User: The target is a lipoyl-binding domain-containing protein from Candidatus Buchananbacteria, possibly just one domain of it: MIGQQGNFIWAIIPRYKRKVRPAPSSGKFIPRRQLLEPVAEKDIVAELIGADEKHELISAQWTGVVLTIAPPSQMQAGQKMYTIGIPV

The starting binder is a nanobody: QVQLQESGGGLVQPGGSLRLSCAASGDVSSILVMGWYRQSPGKQRELVATINDLGITSHVYSVKGRFTISRENAKNAWYLQMNSLKPEDTGVYYCHALFRRLKQSWGQGTQVTVSS

The predicted pose of the binder on its target:
């Protein structure tokens, strides 16, 4: 049962096991996927471009659905890039 | 098995509108995410819009404000309303469904051509 306004929203999400992907390094984050986009393991989800212009391609570690993804932005290592939902 | 069939494509002038329909047949109860993709000549198939089983939608930036995905549960159908069409929207549009257990189905595609 979800009785509260805010509580109701997050209880709907149990249809997925959520997996958070933090940035492995600092850099300019460029998303390559959209919300609710299905992705397979190893699919490219985003890029990080470091200060030396080196591109790091960020691959999905799980098959599922993109539940959150950051907009283009400067990221620091450890900052959340996206969340994949694995359907249960 | 679920089969998907698109309709509503055609030739339209720039600035015009089209409404694509996707009809699903078979057991649709396990569909989690429905979507539309497109493929232009010489390019890879790309996502256009998605809608999930709760009605939450997402549209790629290039179509935001011009295209709207919607669903009609009673008819097991979802739609792509395409307004303010541009030549770069030309391509084959495919409907797509993602099911529980990560199964997927694709339609055969419908041609949209935006040309004077």
């Amino acid at each position: 049962m979800i009785g509260q306004q805010g509580n109701f929203i997050w209880a709907i999400i149990p249809r997925y096991k959520r997996k958070v992907r933090p940035a492995p390094s600092s850099g300019k984050f460029i998303p390559r996927r959209q919300l609710l986009e299905p992705v397979a393991e190893k699919d490219i989800v985003a890029e990080l471009i470091g200060a030396d212009e080196k591109h790091e391609l960020i691959s999905a570690q799980w098959t599922g659905v993109v539940l959150t993804i950051a907009p283009p932005s400067q990221m620091q290592a450890g900052q959340k890039m996206y969340t994949i939902g694995i359907p249960v | 098995q679920v089969q998907l069939q698109e309709s509503g494509g055609g030739l339209v002038q720039p600035g015009g509108s089209l409404r694509l329909s996707c009809a699903a047949s078979g057991d649709v109860s396990s569909i989690l995410v429905m979507g539309w993709y497109r493929q232009s000549p010489g390019k890879q198939r790309e996502l256009v819009a998605t809608i999930n089983d709760l009605g939450i939608t997402s549209h790629v930036y290039s179509v935001k404000g011009r295209f709207t995905i919607s669903r009609e549960n009673a008819k097991n159908a979802w739609y792509l309303q395409m307004n303010s069409l541009k030549p770069e929207d030309t391509g084959v549009y495919y409907c797509h469904a993602l099911f529980r257990r990560l199964k997927q189905s694709w339609g055969q595609g419908t041609q949209v051509t935006v040309s004077s």

Where do they meet?

Expert: The site spans the target's strand residues Y16, L36, E37, P38, G64, V65, I86 and P87, and its loop residues R15, Q34, L35, T63 and V88. Numbering is sequential along each chain, with no antibody scheme. Every structure and binding outcome here is predicted, not measured. Each variant is compared with the incumbent, the best design so far.

User: The nanobody's D53, in CDR2, forms a salt bridge with the target's R15. What does D53S do?

Expert: The modelled interaction gets weaker, so D53 stays. No reliable pose emerges. Serine is shorter and neutral, so the likely cost is the charge pairing with R15.

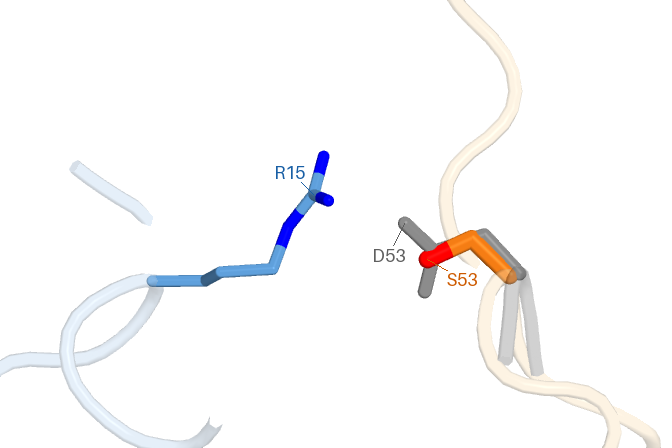
D53S near R15, laid onto the earlier pose, with the old side chain gray, the new one orange and target residues blue. In every panel, a dashed line is a polar contact in that particular model; the discussion ignores those that don't recur across predictions.

User: In CDR3, L98 rests against the target's P38. How does L98W fare?

Expert: It weakens the modelled interaction and is dropped. The complex has no dependable pose, but tryptophan may simply be too bulky for the space beside P38.

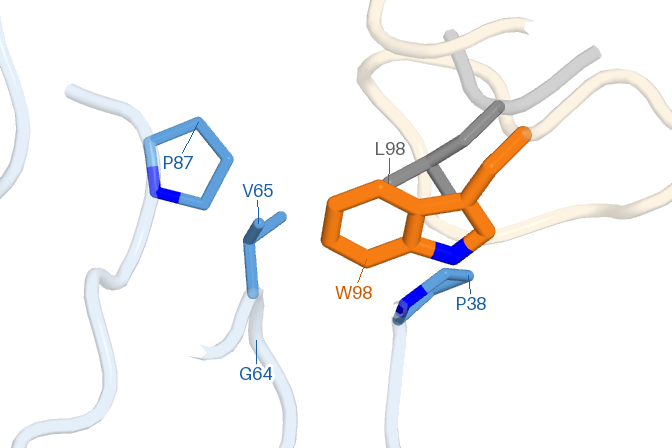
L98W with the target's P38, G64, V65 and P87.

User: What about M34I/L102I? The nanobody's M34, in CDR1, has no lasting target contact, while L102, in CDR3, lies against the target's T63 and P87.

Expert: The modelled interaction gets much stronger, and this variant becomes the incumbent. I34 still makes no lasting contact, but I102 reaches the target's I86 as well as T63 and P87. Elsewhere, the nanobody's L32 gains packing against R15 and Y16, D53 gains packing against R15, and T50 loses its hydrogen bond to the target's L35 backbone. Isoleucine's branching may suit the patch around I86, or I34 may adjust CDR1 from within. Neither swap can claim the credit alone.

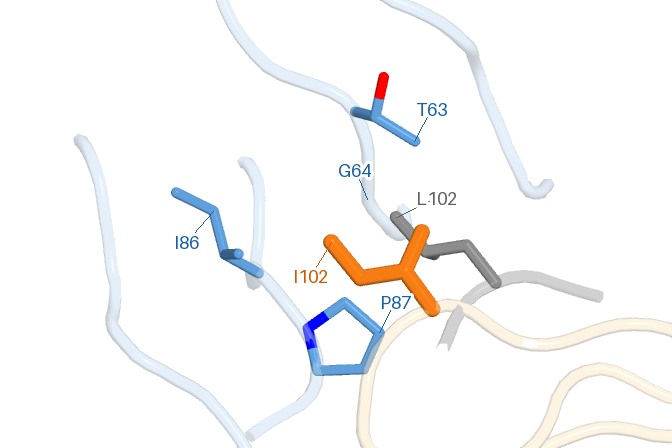
L102I with the target's T63, G64, I86 and P87.

User: H59, in CDR2, only grazes the target's Q34. What happens with H59A?

Expert: The modelled interaction is much weaker, and histidine stays. Alanine grazes Q34 just as histidine does, so the contacts don't explain the loss.

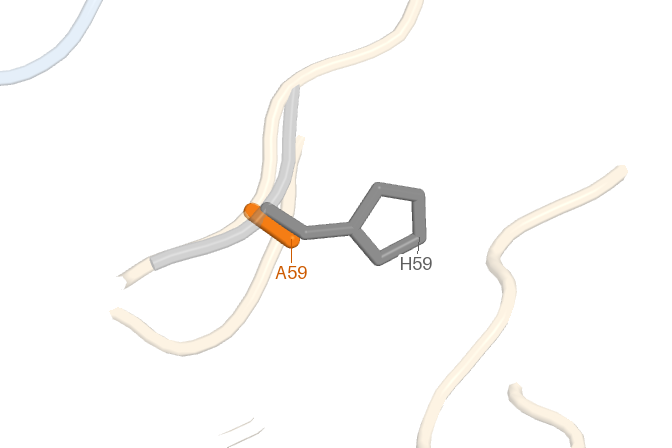
H59A, with no target residue close enough to draw.

User: R101, in CDR3, brushes the target's P87 and V88. And R101M?

Expert: That makes the modelled interaction far weaker, with no trustworthy pose, so it is set aside. Methionine keeps a long, flexible chain but lacks the charged tip, suggesting that arginine's charge or hydrogen bonding matters despite its light contact.

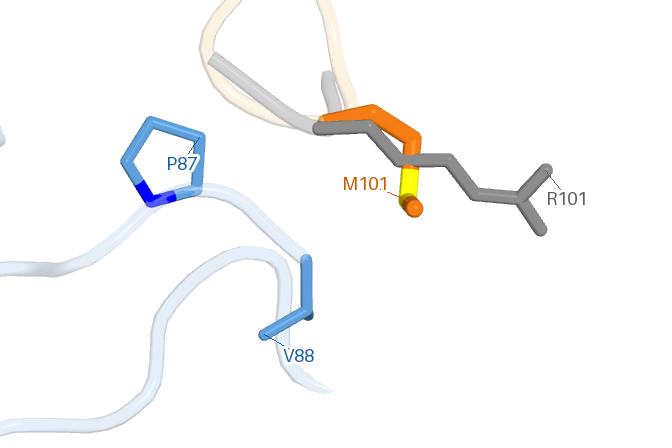
R101M by the target's P87 and V88, laid onto the earlier pose.

User: In CDR2, T50 sits against the target's L36, and S58 both touches L35 and hydrogen bonds to its backbone. How does T50Y/S58M do?

Expert: The modelled interaction weakens sharply, and neither swap is kept. No convincing pose is found. Both replacements are larger and could crowd the target's L35 and L36, and methionine has no hydroxyl to offer the backbone. Either swap could be responsible.

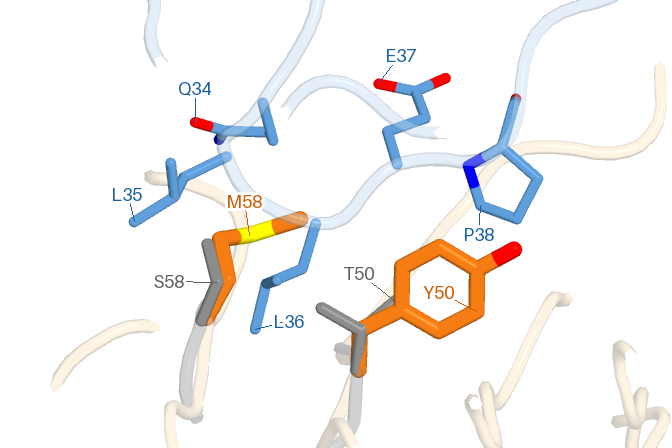
T50Y/S58M along the target's Q34 to P38, laid onto the earlier pose.

User: T57, also in CDR2, makes only glancing contact with the target's L36. What does T57S give?

Expert: A weaker modelled interaction, so threonine remains. Serine still skims L36, and the nanobody's T50 even regains its hydrogen bond to the L35 backbone, so the contacts offer no explanation. Threonine's extra methyl group may help hold the local backbone in shape.

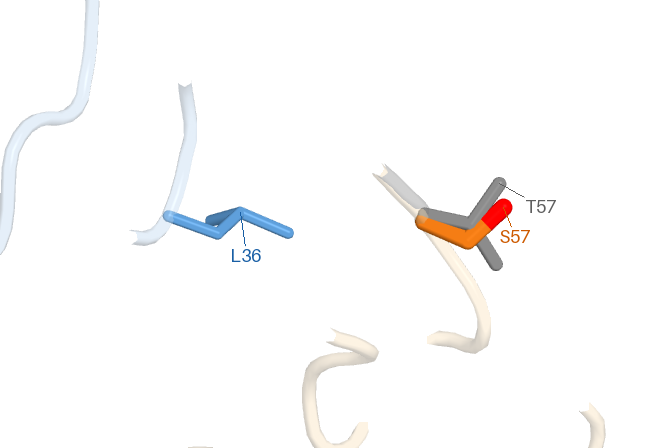
T57S near the target's L36, with the old binder laid onto the new pose.

User: Take L54F/R101L. L54, in CDR2, has no consistent target contact, and R101 lightly touches the target's P87 and V88.

Expert: The modelled interaction gets much weaker, and the incumbent stands. There is no reliable pose to inspect. Leucine removes the charge at 101, as methionine does, which could be enough to account for the loss. The effect of F54 cannot be separated out.

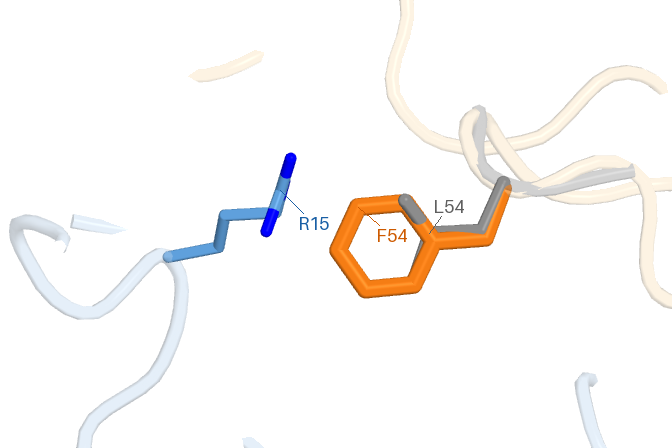
L54F near the target's R15, laid onto the earlier pose.

User: In CDR3, R100 lies against the target's V88 and hydrogen bonds to its backbone, while I102 covers T63, I86 and P87. What comes of R100K/I102L?

Expert: Both swaps are rejected, because the modelled interaction is far weaker and no pose is dependable. Lysine keeps the charge but lacks arginine's broad hydrogen-bonding group, and leucine may give up the contact with I86. Since they change together, this doesn't establish that I102 drives the earlier gain.

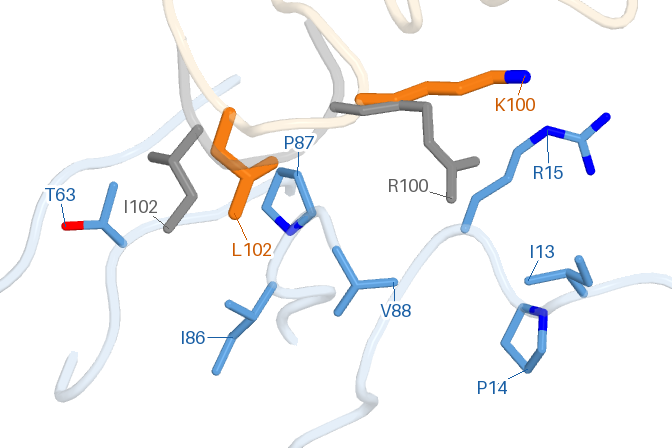
R100K/I102L with the target's R15, T63, I86, P87 and V88, laid onto the earlier pose.

User: And R100A by itself, at the residue that packs and hydrogen bonds with the target's V88?

Expert: The modelled interaction again weakens greatly, with no credible pose, so R100 stays. This time the loss belongs to that position alone. Alanine probably cannot replace arginine's reach or polar contacts at the end of the target chain.

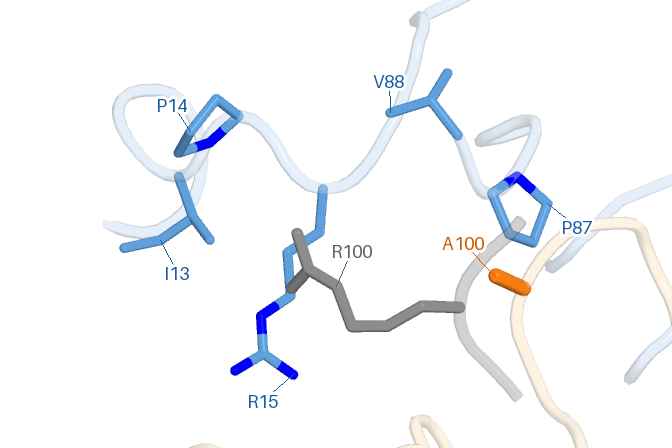
R100A with the target's I13, P14, R15, P87 and V88.

User: F99, in CDR3, has just a slight brush with the target's P87. How does F99N turn out?

Expert: It leaves the modelled interaction much weaker and isn't carried forward. No firm pose emerges, and such a faint original contact explains little. A short polar side chain might alter how CDR3 folds.

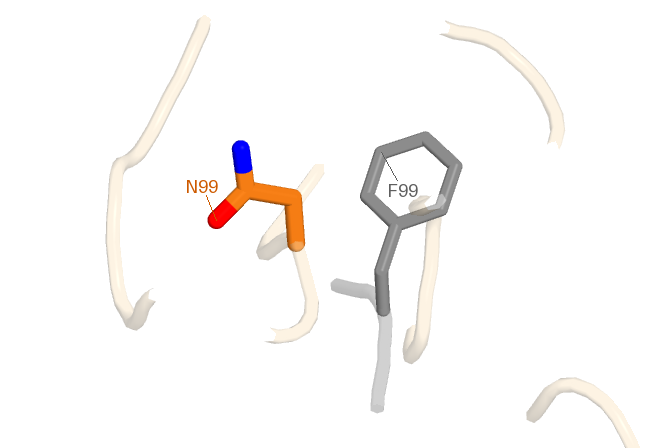
F99N, with no target residue near enough to show.

User: In the incumbent, CDR1's L32 nestles against the target's R15, Y16 and P87. What about L32Y?

Expert: The modelled interaction gets far weaker, so leucine is retained. The variant has no reliable pose. Those target residues seem to suit a compact nonpolar side chain, and tyrosine's long ring and hydroxyl may not fit among them.

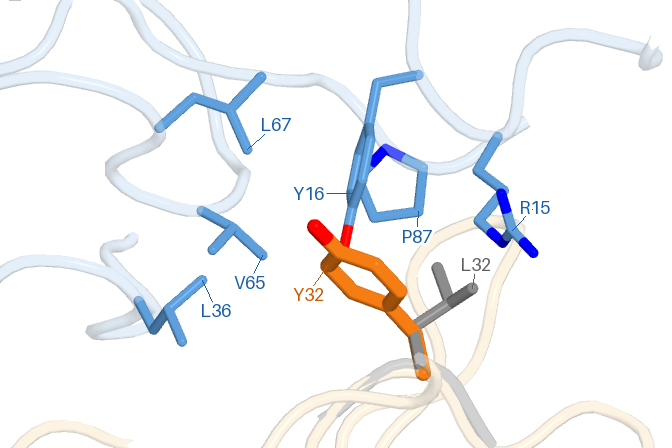
L32Y with the target's R15, Y16, L36, V65, L67 and P87, laid onto the earlier pose.

User: Back at F99, which skims the target's P87, what does F99R do?

Expert: The modelled interaction gets stronger, and the new incumbent carries F99R along with M34I/L102I. Arginine also only skims P87, and the nanobody's V33 loses its contact with the target's V65, so these changes don't explain the gain. Phenylalanine and arginine both outperform asparagine, hinting that a large side chain supports the loop, with arginine perhaps better suited to solvent.

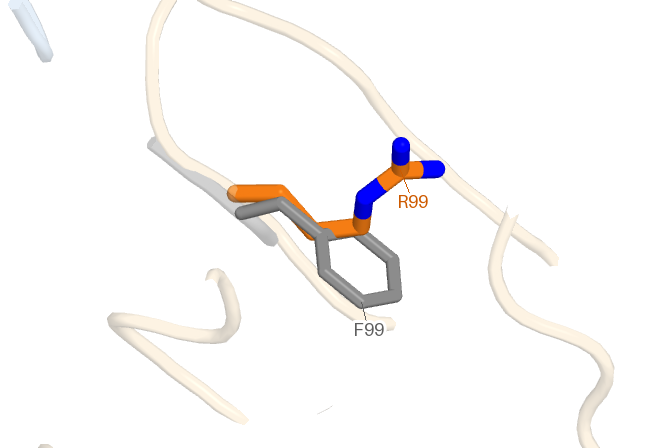
F99R, with no target residue within drawing range.

User: L32 still sits against the target's R15, Y16 and P87. How does L32D compare?

Expert: The modelled interaction is greatly weakened, and L32 stays. No pose can be trusted. Aspartate could in principle pair with R15, but it probably sacrifices nonpolar packing against Y16 and P87, and a charge is costly to bury.

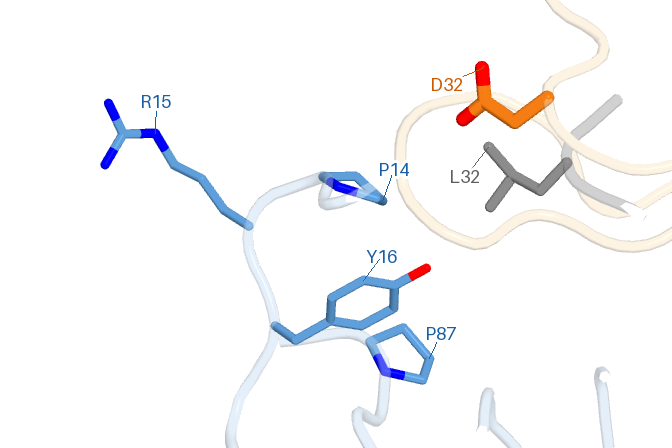
L32D with the target's P14, R15, Y16 and P87.

User: Consider L32E/R100K. L32 has those same neighbors, and in this incumbent R100 sits close to the target's R15, a like charge.

Expert: This pair yields a much weaker modelled interaction and no settled pose, so it is discarded. Glutamate reaches farther than aspartate but still puts a charge where leucine packs, and lysine does not remove the like charge near R15. Their separate effects are unknown.

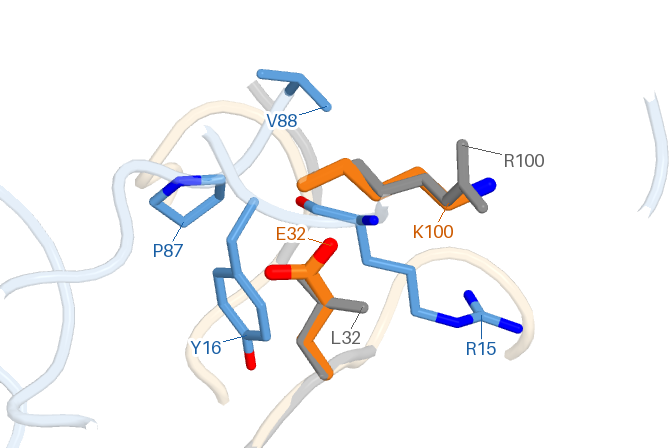
L32E/R100K with the target's R15, Y16, P87 and V88, laid onto the earlier pose.

User: L98 now lies against the target's P38, V65 and P87, and I102 against T63, I86 and P87. What happens with L98N/I102F?

Expert: The modelled interaction weakens by a wide margin, and both original residues stay. Without a reliable pose, the cause is an inference: asparagine brings a polar group to a nonpolar patch, while phenylalanine may be too broad for isoleucine's place. Either could do the damage.

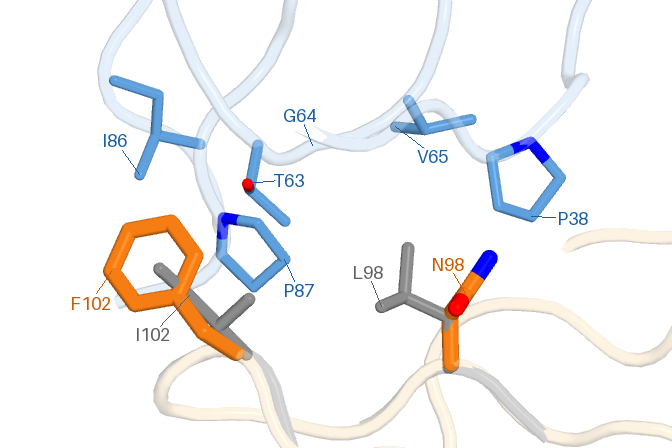
L98N/I102F with the target's P38, T63, G64, V65, I86 and P87, laid onto the earlier pose.

User: In this incumbent, R101 rests on the target's V88. What does R101V do?

Expert: It makes the modelled interaction much weaker, with no convincing pose, and is not kept. Valine, methionine and leucine all appear in losing variants here, which suggests that nonpolar contact cannot substitute for arginine's long, charged side chain.

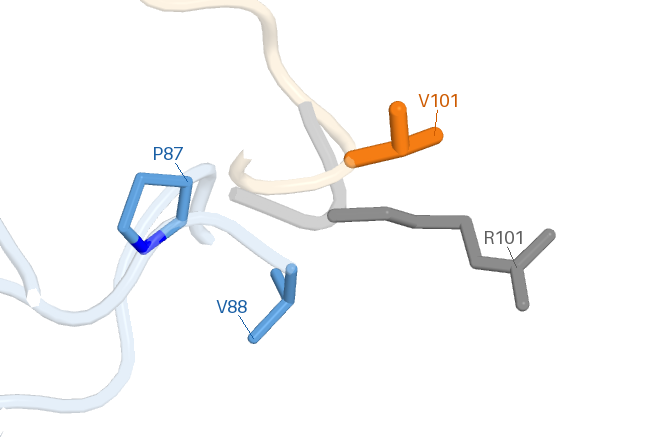
R101V by the target's P87 and V88, laid onto the earlier pose.

User: Which design comes out best overall?

Expert: The M34I/F99R/L102I nanobody: QVQLQESGGGLVQPGGSLRLSCAASGDVSSILVIGWYRQSPGKQRELVATINDLGITSHVYSVKGRFTISRENAKNAWYLQMNSLKPEDTGVYYCHALRRRIKQSWGQGTQVTVSS

Its modelled interaction is much stronger than the starting design's, though the predicted interface is only moderately confident.

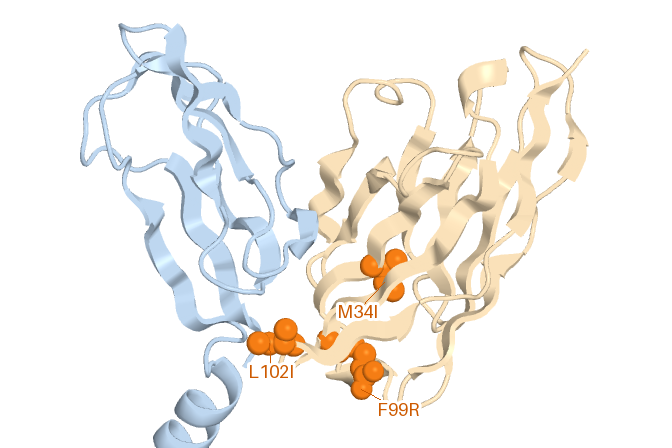
The final complex, with the target pale blue, the binder pale orange and the side chains changed by M34I/F99R/L102I as orange spheres.

User: So what does this target want from a binder?

Expert: The predictions favor medium-sized aliphatic side chains around the target's P87. The binder's L32 also reaches R15 and Y16, L98 reaches P38 and V65, and I102 reaches T63 and I86. Variants with aromatic, polar or acidic replacements among these positions all lose ground, though I102 and I34 are supported only as a pair.

Along the target's Q34 to P38, the binder's T50 and S58 hydrogen bond to the backbone, while L47, N52, I56, V60 and H96 add packing. Small hydroxyl-bearing side chains appear to suit 50 and 58, and enlarging both is disfavored.

The predictions also favor an acidic residue at 53 to pair with the target's R15, and arginines at 99, 100 and 101, on the loop beside P87 and V88. Avoid asparagine at 99, alanine at 100 and nonpolar replacements at 101, and keep T57 and H59, where trimming weakens the modelled interaction even though they scarcely meet the target.